Minibinder variants against a bacterial ArsR family transcriptional regulator

Target, an ArsR family transcriptional regulator: MKQDQIQLEAKLFKGFADQSRLLILSALSYGSKPVTEIVTKTKLSQPNVSAHLACLFECGLIKKTRKGREIFYEISSGEVFEIIRFAKRILKKNSKEIFRCTNY

Starting binder: SSEEEEERERDALMLMMLMRKLAMKILLDRVPKGSPAQAEKRALITEFTRVASRAVRTLSQADKDEAARIYQRHLEVHRAAS

Modelled complex:
């Protein structure tokens, strides 16, 4: 019935399910940025940012454009931010239960 | 309360529909421009958006099932094209 759909959805959630990747996506909320600006905004190390950008790109959550010798990254579509916004809304309504669950 | 449960159901449904729409848009970008598969996928995303919006408003099982069928069809088109 829905096994293929569940696998695809799990892959997308896994793409979001990392604190560093969420910080990177937040840094991209106001437009495309090169790696150096993402590093500055997130305060993560450049190797960490680069590894997570590769993961985000492979998952389809961001796109990249080459401008000369620089690569600029941006959110792949507005649904990326809508998903985060609605996830935050759900967390706000269920915060006590989620904080009590320490075994994921 | 039943109003709080309905609101939670509507929010969860919206999140699922957003995830599916994003998945379809990601897969759309992975087929050649101008291909018959691209055109069919684009049409399915448009139809999914319409039906999913209705499902979120109504919470009806019929609308949820229709949105799921459109999503499944998109995955089938993708698999055949890949």
């Amino acid at each position: 019935m829905k096994q293929d759909q569940i696998q695809l959805e799990a892959k997308l959630f896994k793409g979001f399910a990392d604190q560093s990747r969420l910080l990177i996506l937040s840094a991209l909320s106001y437009g495309s940025k090169p790696v150096t600006e993402i590093v500055t905004k997130t305060k993560l190390s450049q190797p960490n940012v680069s590894a997570h950008l590769a993961c985000l790109f492979e998952c389809g959550l961001i796109k990249k454009t080459r401008k000369g010798r620089e690569i600029f990254y941006e959110i792949s579509s507005g649904e990326v931010f809508e998903i985060i916004r609605f996830a935050k809304r759900i967390l706000k309504k269920n915060s006590k239960e989620i904080f009590r669950c320490t075994n994921y | 309360s039943s109003e709080e449960e309905e609101e939670r159901e509507r929010d969860a449904l919206m999140l699922m529909m957003l995830m599916r729409k994003l998945a379809m848009k990601i897969l759309l970008d992975r087929v050649p421009k101008g291909s018959p598969a691209q055109a069919e996928k684009r049409a399915l995303i448009t139809e999914f958006t319409r039906v999913a919006s209705r499902a979120v408003r109504t919470l009806s099982q019929a609308d949820k099932d229709e949105a799921a069928r459109i999503y499944q069809r998109h995955l089938e088109v993708h698999r055949a094209a890949s």

All structures and effects on binding described here were computed predictions, and none was measured.

1. With L27K introduced, the predicted affinity of the binder for the target fell. L27, on the binder's first helix, had only grazed target L8, yet the lysine variant could not be placed reliably on the target. A charge beside that nonpolar side chain may have been unwelcome. The starting design remained the incumbent.

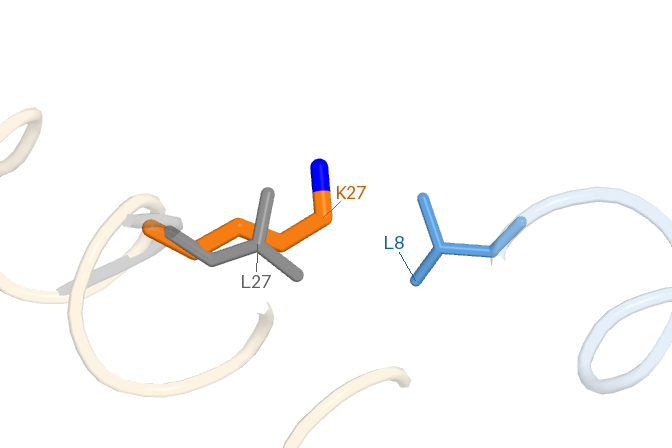
L27K beside target L8, with the old side chain in gray, the new one in orange and the target in blue. These views use one predicted model apiece and draw its polar contacts as dashes; the text goes by what most predictions agree on, which may be fewer bonds.

2. The L15T variant was predicted to bind less strongly and was dropped. Binder L15, also on helix 1, had rested against target I83 and I90, and with threonine the binding mode became uncertain. The smaller, more polar side chain probably could not cover this hydrophobic patch.

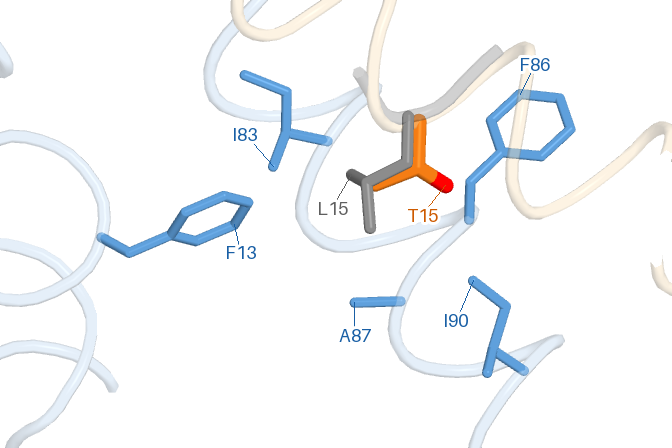
L15T with target F13, I83, F86, A87 and I90.

3. For A23L, the prediction was a far better binder. On helix 1, the alanine had packed against target L8 alone, whereas leucine reached lightly to L8, E9 and L12. Nearby, binder M19 traded its contact with target I83 for one with E9. Leucine may have filled spare room, although such light contacts did not fully explain so large a gain. This variant became the incumbent.

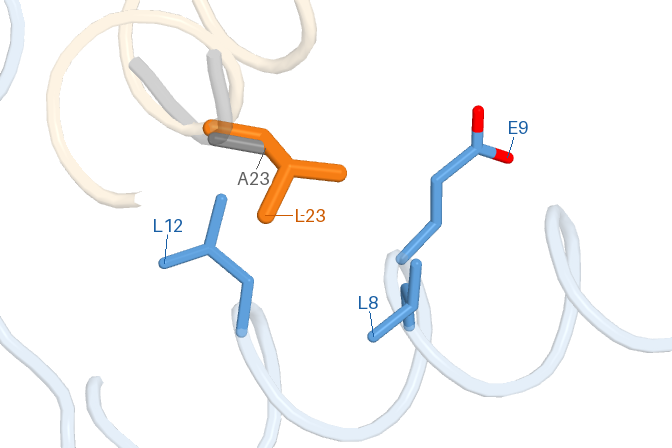
A23L with target L8, E9 and L12.

4. With K21A/K25R introduced, modelled affinity fell sharply. Both helix 1 lysines had formed salt bridges with target E79, and K21 had also packed against it. The variant gave no dependable complex. Losing a positive charge beside the glutamate was a plausible cause, but the mutations were not separated. Neither was kept.

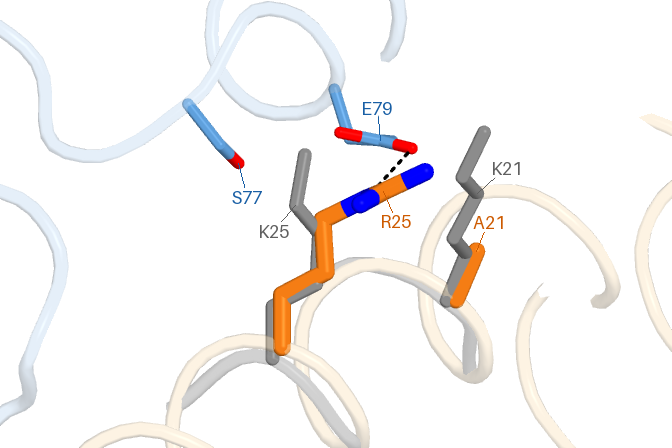
K21A/K25R with target S77 and E79.

5. The A12S variant was expected to bind about as strongly as the incumbent. Binder A12, on helix 1, had made no lasting contact with the target. Serine just brushed target I90, while binder D11 stopped packing against target R89. These small changes apparently mattered little, and the mutation was not adopted here.

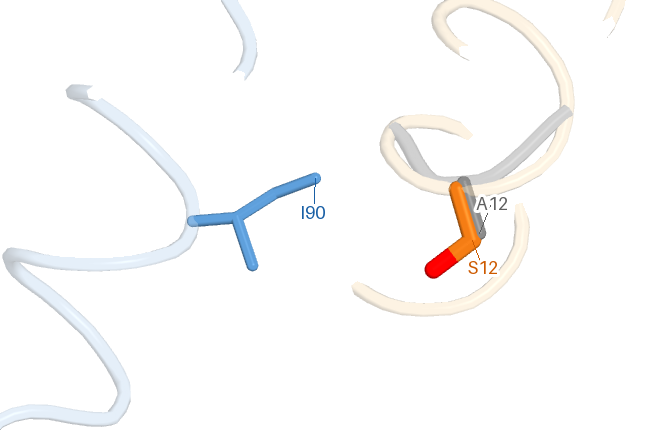
A12S with target I90.

6. K21R/I26M was modelled as a far worse binder and was discarded. On helix 1, K21 had paired with target E79 and I26 had lain against target G60, in a loop. No reliable arrangement emerged for the variant. Since arginine preserved the charge, side-chain shape at one or both positions was the likelier problem.

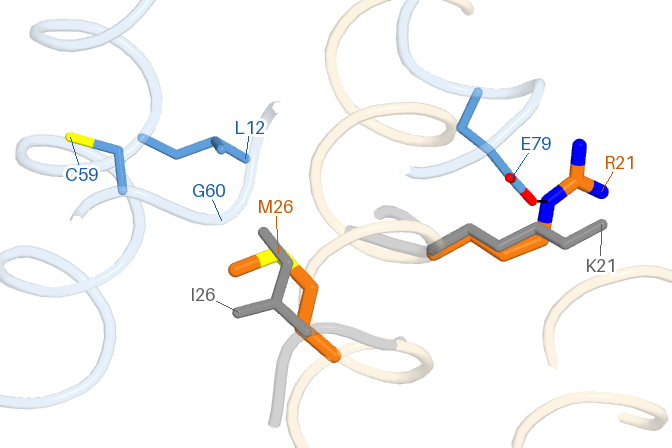
K21R/I26M with target L12, C59, G60 and E79.

7. With M19L/Y71S introduced, computed affinity fell. Leucine at binder position 19 kept methionine's contacts with target E9, L12 and F13. On helix 3, Y71 had packed against target Q5 and hydrogen-bonded to E9, whereas serine scarcely reached Q5. Binder I26 gained contact with target L12, and binder L75 with target D4 and L8. The lost tyrosine interactions may have outweighed these gains, though M19L could also have contributed. The incumbent stood.

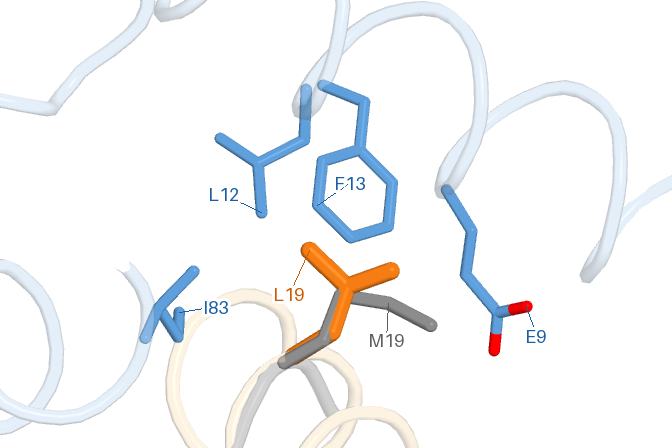
M19L with target E9, L12, F13 and I83.

8. The L23M/K25R variant was predicted to bind much less strongly and was set aside. Methionine packed against target L8 and L12, and arginine kept the salt bridge to target E79 while also leaning on it. Elsewhere, binder Y71 lost its hydrogen bond to target E9, and binder D11 its packing against target R89. The contacts at the mutated sites did not explain the drop, and neither mutation could be blamed alone.

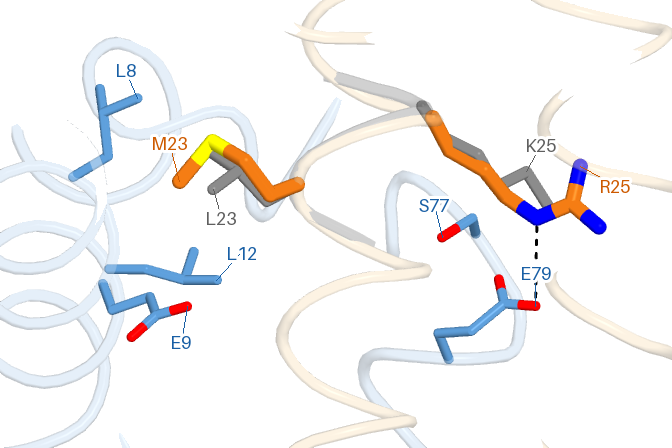
L23M/K25R with target L8, E9, L12, S77 and E79.

9. For A12S/L18F, the prediction was a better binder. On helix 1, L18 had touched target E79, E82, I83 and F86, while phenylalanine confined its packing to E82 and F86. Binder S12 again skimmed target I90. Binder D11 and M19 gained contacts with target F86 and I83, respectively, and binder L22 lost target F16. Because A12S alone had been neutral, L18F probably supplied the gain, perhaps through aromatic packing with target F86. Both mutations joined A23L in the incumbent.

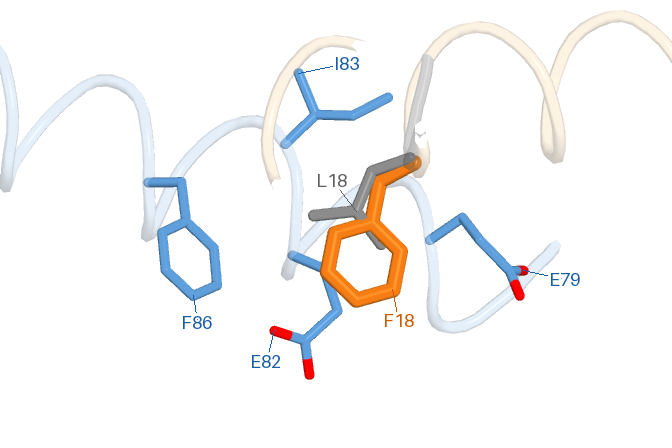
L18F with target E79, E82, I83 and F86.

10. With Q38E introduced, predicted affinity held steady. This position lay on binder helix 2, where neither glutamine nor glutamate made persistent contact with the target. The added charge was presumably too remote to matter, and it was not carried forward.

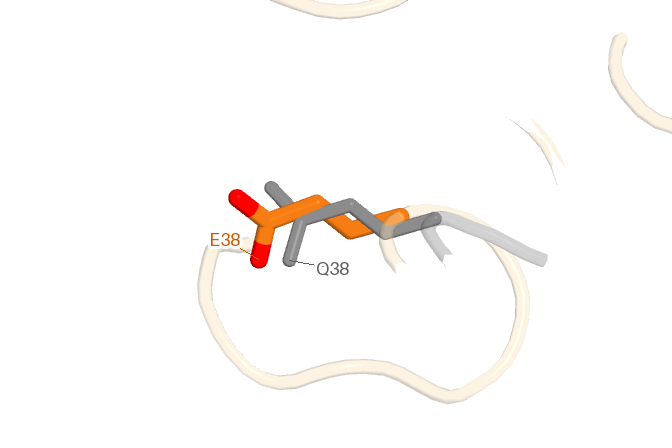
Q38E, with no target residue near enough to be drawn.

11. The L23F/R30L variant was expected to bind far more weakly. In the incumbent, L23 had packed against target L8, and R30, further along helix 1, had hydrogen-bonded to the backbone of target E58. The variant sat differently, with F23 against target A10, F13, K14 and A17, and L30 against target I6 and Q7. Binder E7 lost its salt bridge to target R89 and its packing against K93, and binder D11 left target F86. The ring's bulk, the missing hydrogen bond or both may have displaced the helix. Neither mutation was retained.

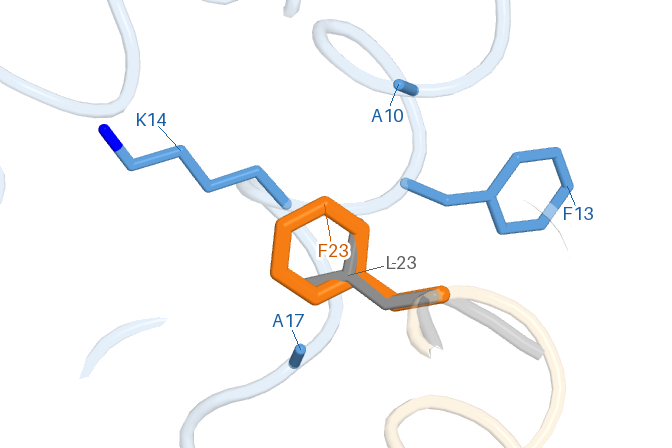
L23F with target A10, F13, K14 and A17, the old binder overlaid on the new pose.

12. I26F/L75I was computed to be a much poorer binder, leaving the incumbent unchanged. Binder I26 had sat against target G60, and L75, on helix 3, against target Q5. The variant's placement was too uncertain to show new contacts. Phenylalanine may have crowded the target loop, or the β-branched isoleucine may have suited helix 3 less well.

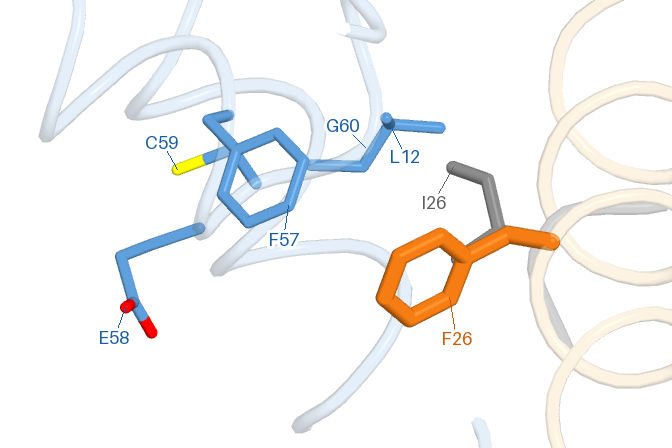
I26F with target L12, F57, E58, C59 and G60.

13. With K25Y introduced, modelled affinity fell steeply. Binder K25 had formed a salt bridge with target E79, and the tyrosine variant had no well-defined position on the target. Since the mutation came alone, it suggested that this site needed a positive charge, had no room for a ring, or both. The lysine stayed.

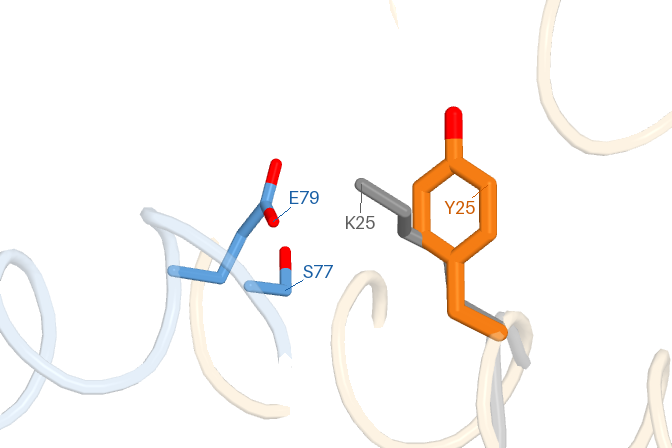
K25Y with target S77 and E79, the variant overlaid on the earlier design's pose.

14. The K21E variant was predicted to bind less strongly and was not kept. Glutamate still packed against target E79, but the lysine's salt bridge gave way to neighbouring negative charges, whose repulsion probably accounted for the decline. Binder M19 also lost contact with target I83.

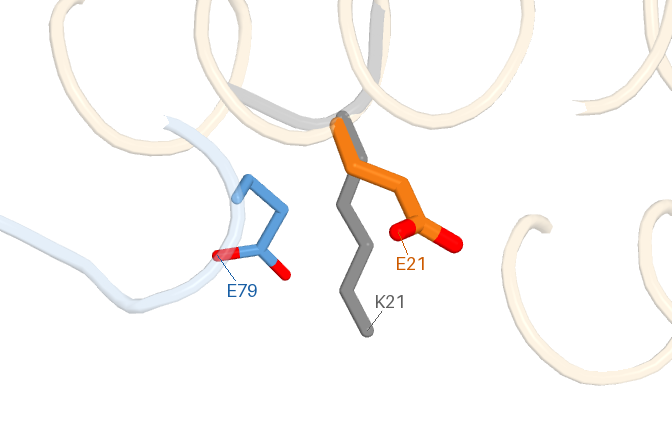
K21E with target E79.

15. For R20M/Q72R, the prediction was a far worse binder. R20, on helix 1, had formed a salt bridge with target E9, whereas methionine found no stable partner. On helix 3, position 72 only grazed target Q5 with either side chain. Packing was also lost between binder Y71 and target E9, and between binder D11 and target R89. Disruption around E9 was a possible cause, but neither mutation was tested alone. The incumbent was retained.

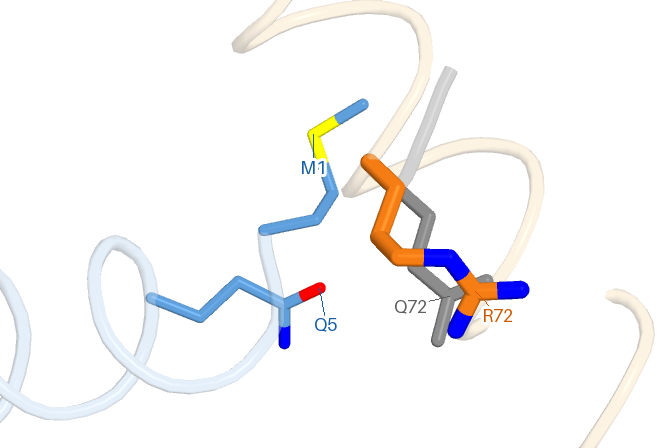
Q72R with target M1 and Q5.

16. With L13A/D29S introduced, predicted affinity rose. Neither helix 1 position held a steady target contact in the incumbent or the variant, although D29 had paired with target K63 in the starting design. Binder M19 lost contact with target I83, and binder R20 lost its salt bridge to target E9, so the contacts did not explain the improvement. Both mutations were adopted.

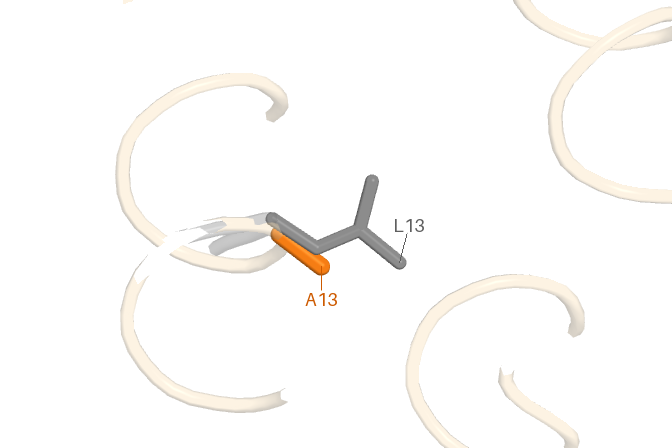
L13A, with no target residue near enough to be drawn.

The best design carried A12S/L13A/L18F/A23L/D29S. Its interface was modelled with confidence, and it was predicted to bind far better than the starting binder.

Final binder: SSEEEEERERDSAMLMMFMRKLLMKILLSRVPKGSPAQAEKRALITEFTRVASRAVRTLSQADKDEAARIYQRHLEVHRAAS

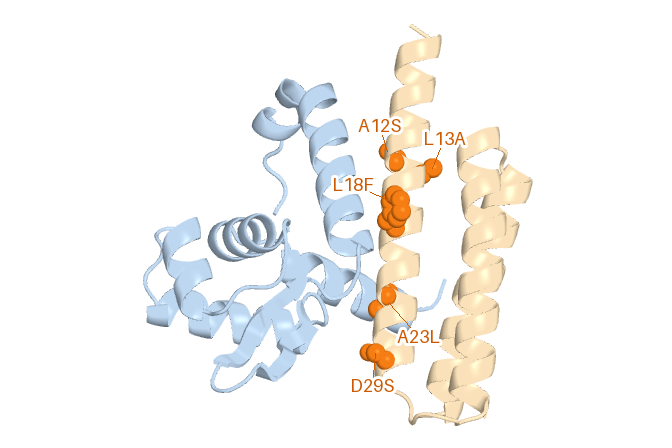
The whole final complex, with the target in pale blue, the binder in pale orange and side chains that differ from the start as orange spheres.

Overall, the predictions favored a hydrophobic face along binder helix 1. M14, L15 and F18 covered the target patch around I83 and F86, M19 and L22 met the patch around target L12, F13 and F16, and I26 lay against target G60. Leucine was preferred to threonine at binder position 15 and to lysine at 27, and phenylalanine probably to leucine at 18. The largest gain came from leucine at 23, although it held no steady contact in the final complex. Methionine or phenylalanine there, or at 26, appeared only in double mutants that fared much worse.

Around that face, the predictions favored complementary charges: acidic binder E7 and D11 opposite target R89 and K93, and lysines at binder positions 21 and 25 opposite target E79. The best design also kept hydrogen bonds from binder R30 to the backbone of target E58 and from binder Y71 to target E9, with binder Y71 and L75 resting against target Q5. The clearest changes to avoid were polar replacements for binder L15 or L27, an acid at 21 and tyrosine at 25. Even arginine in place of either lysine, tried only alongside other mutations, always accompanied a large predicted loss.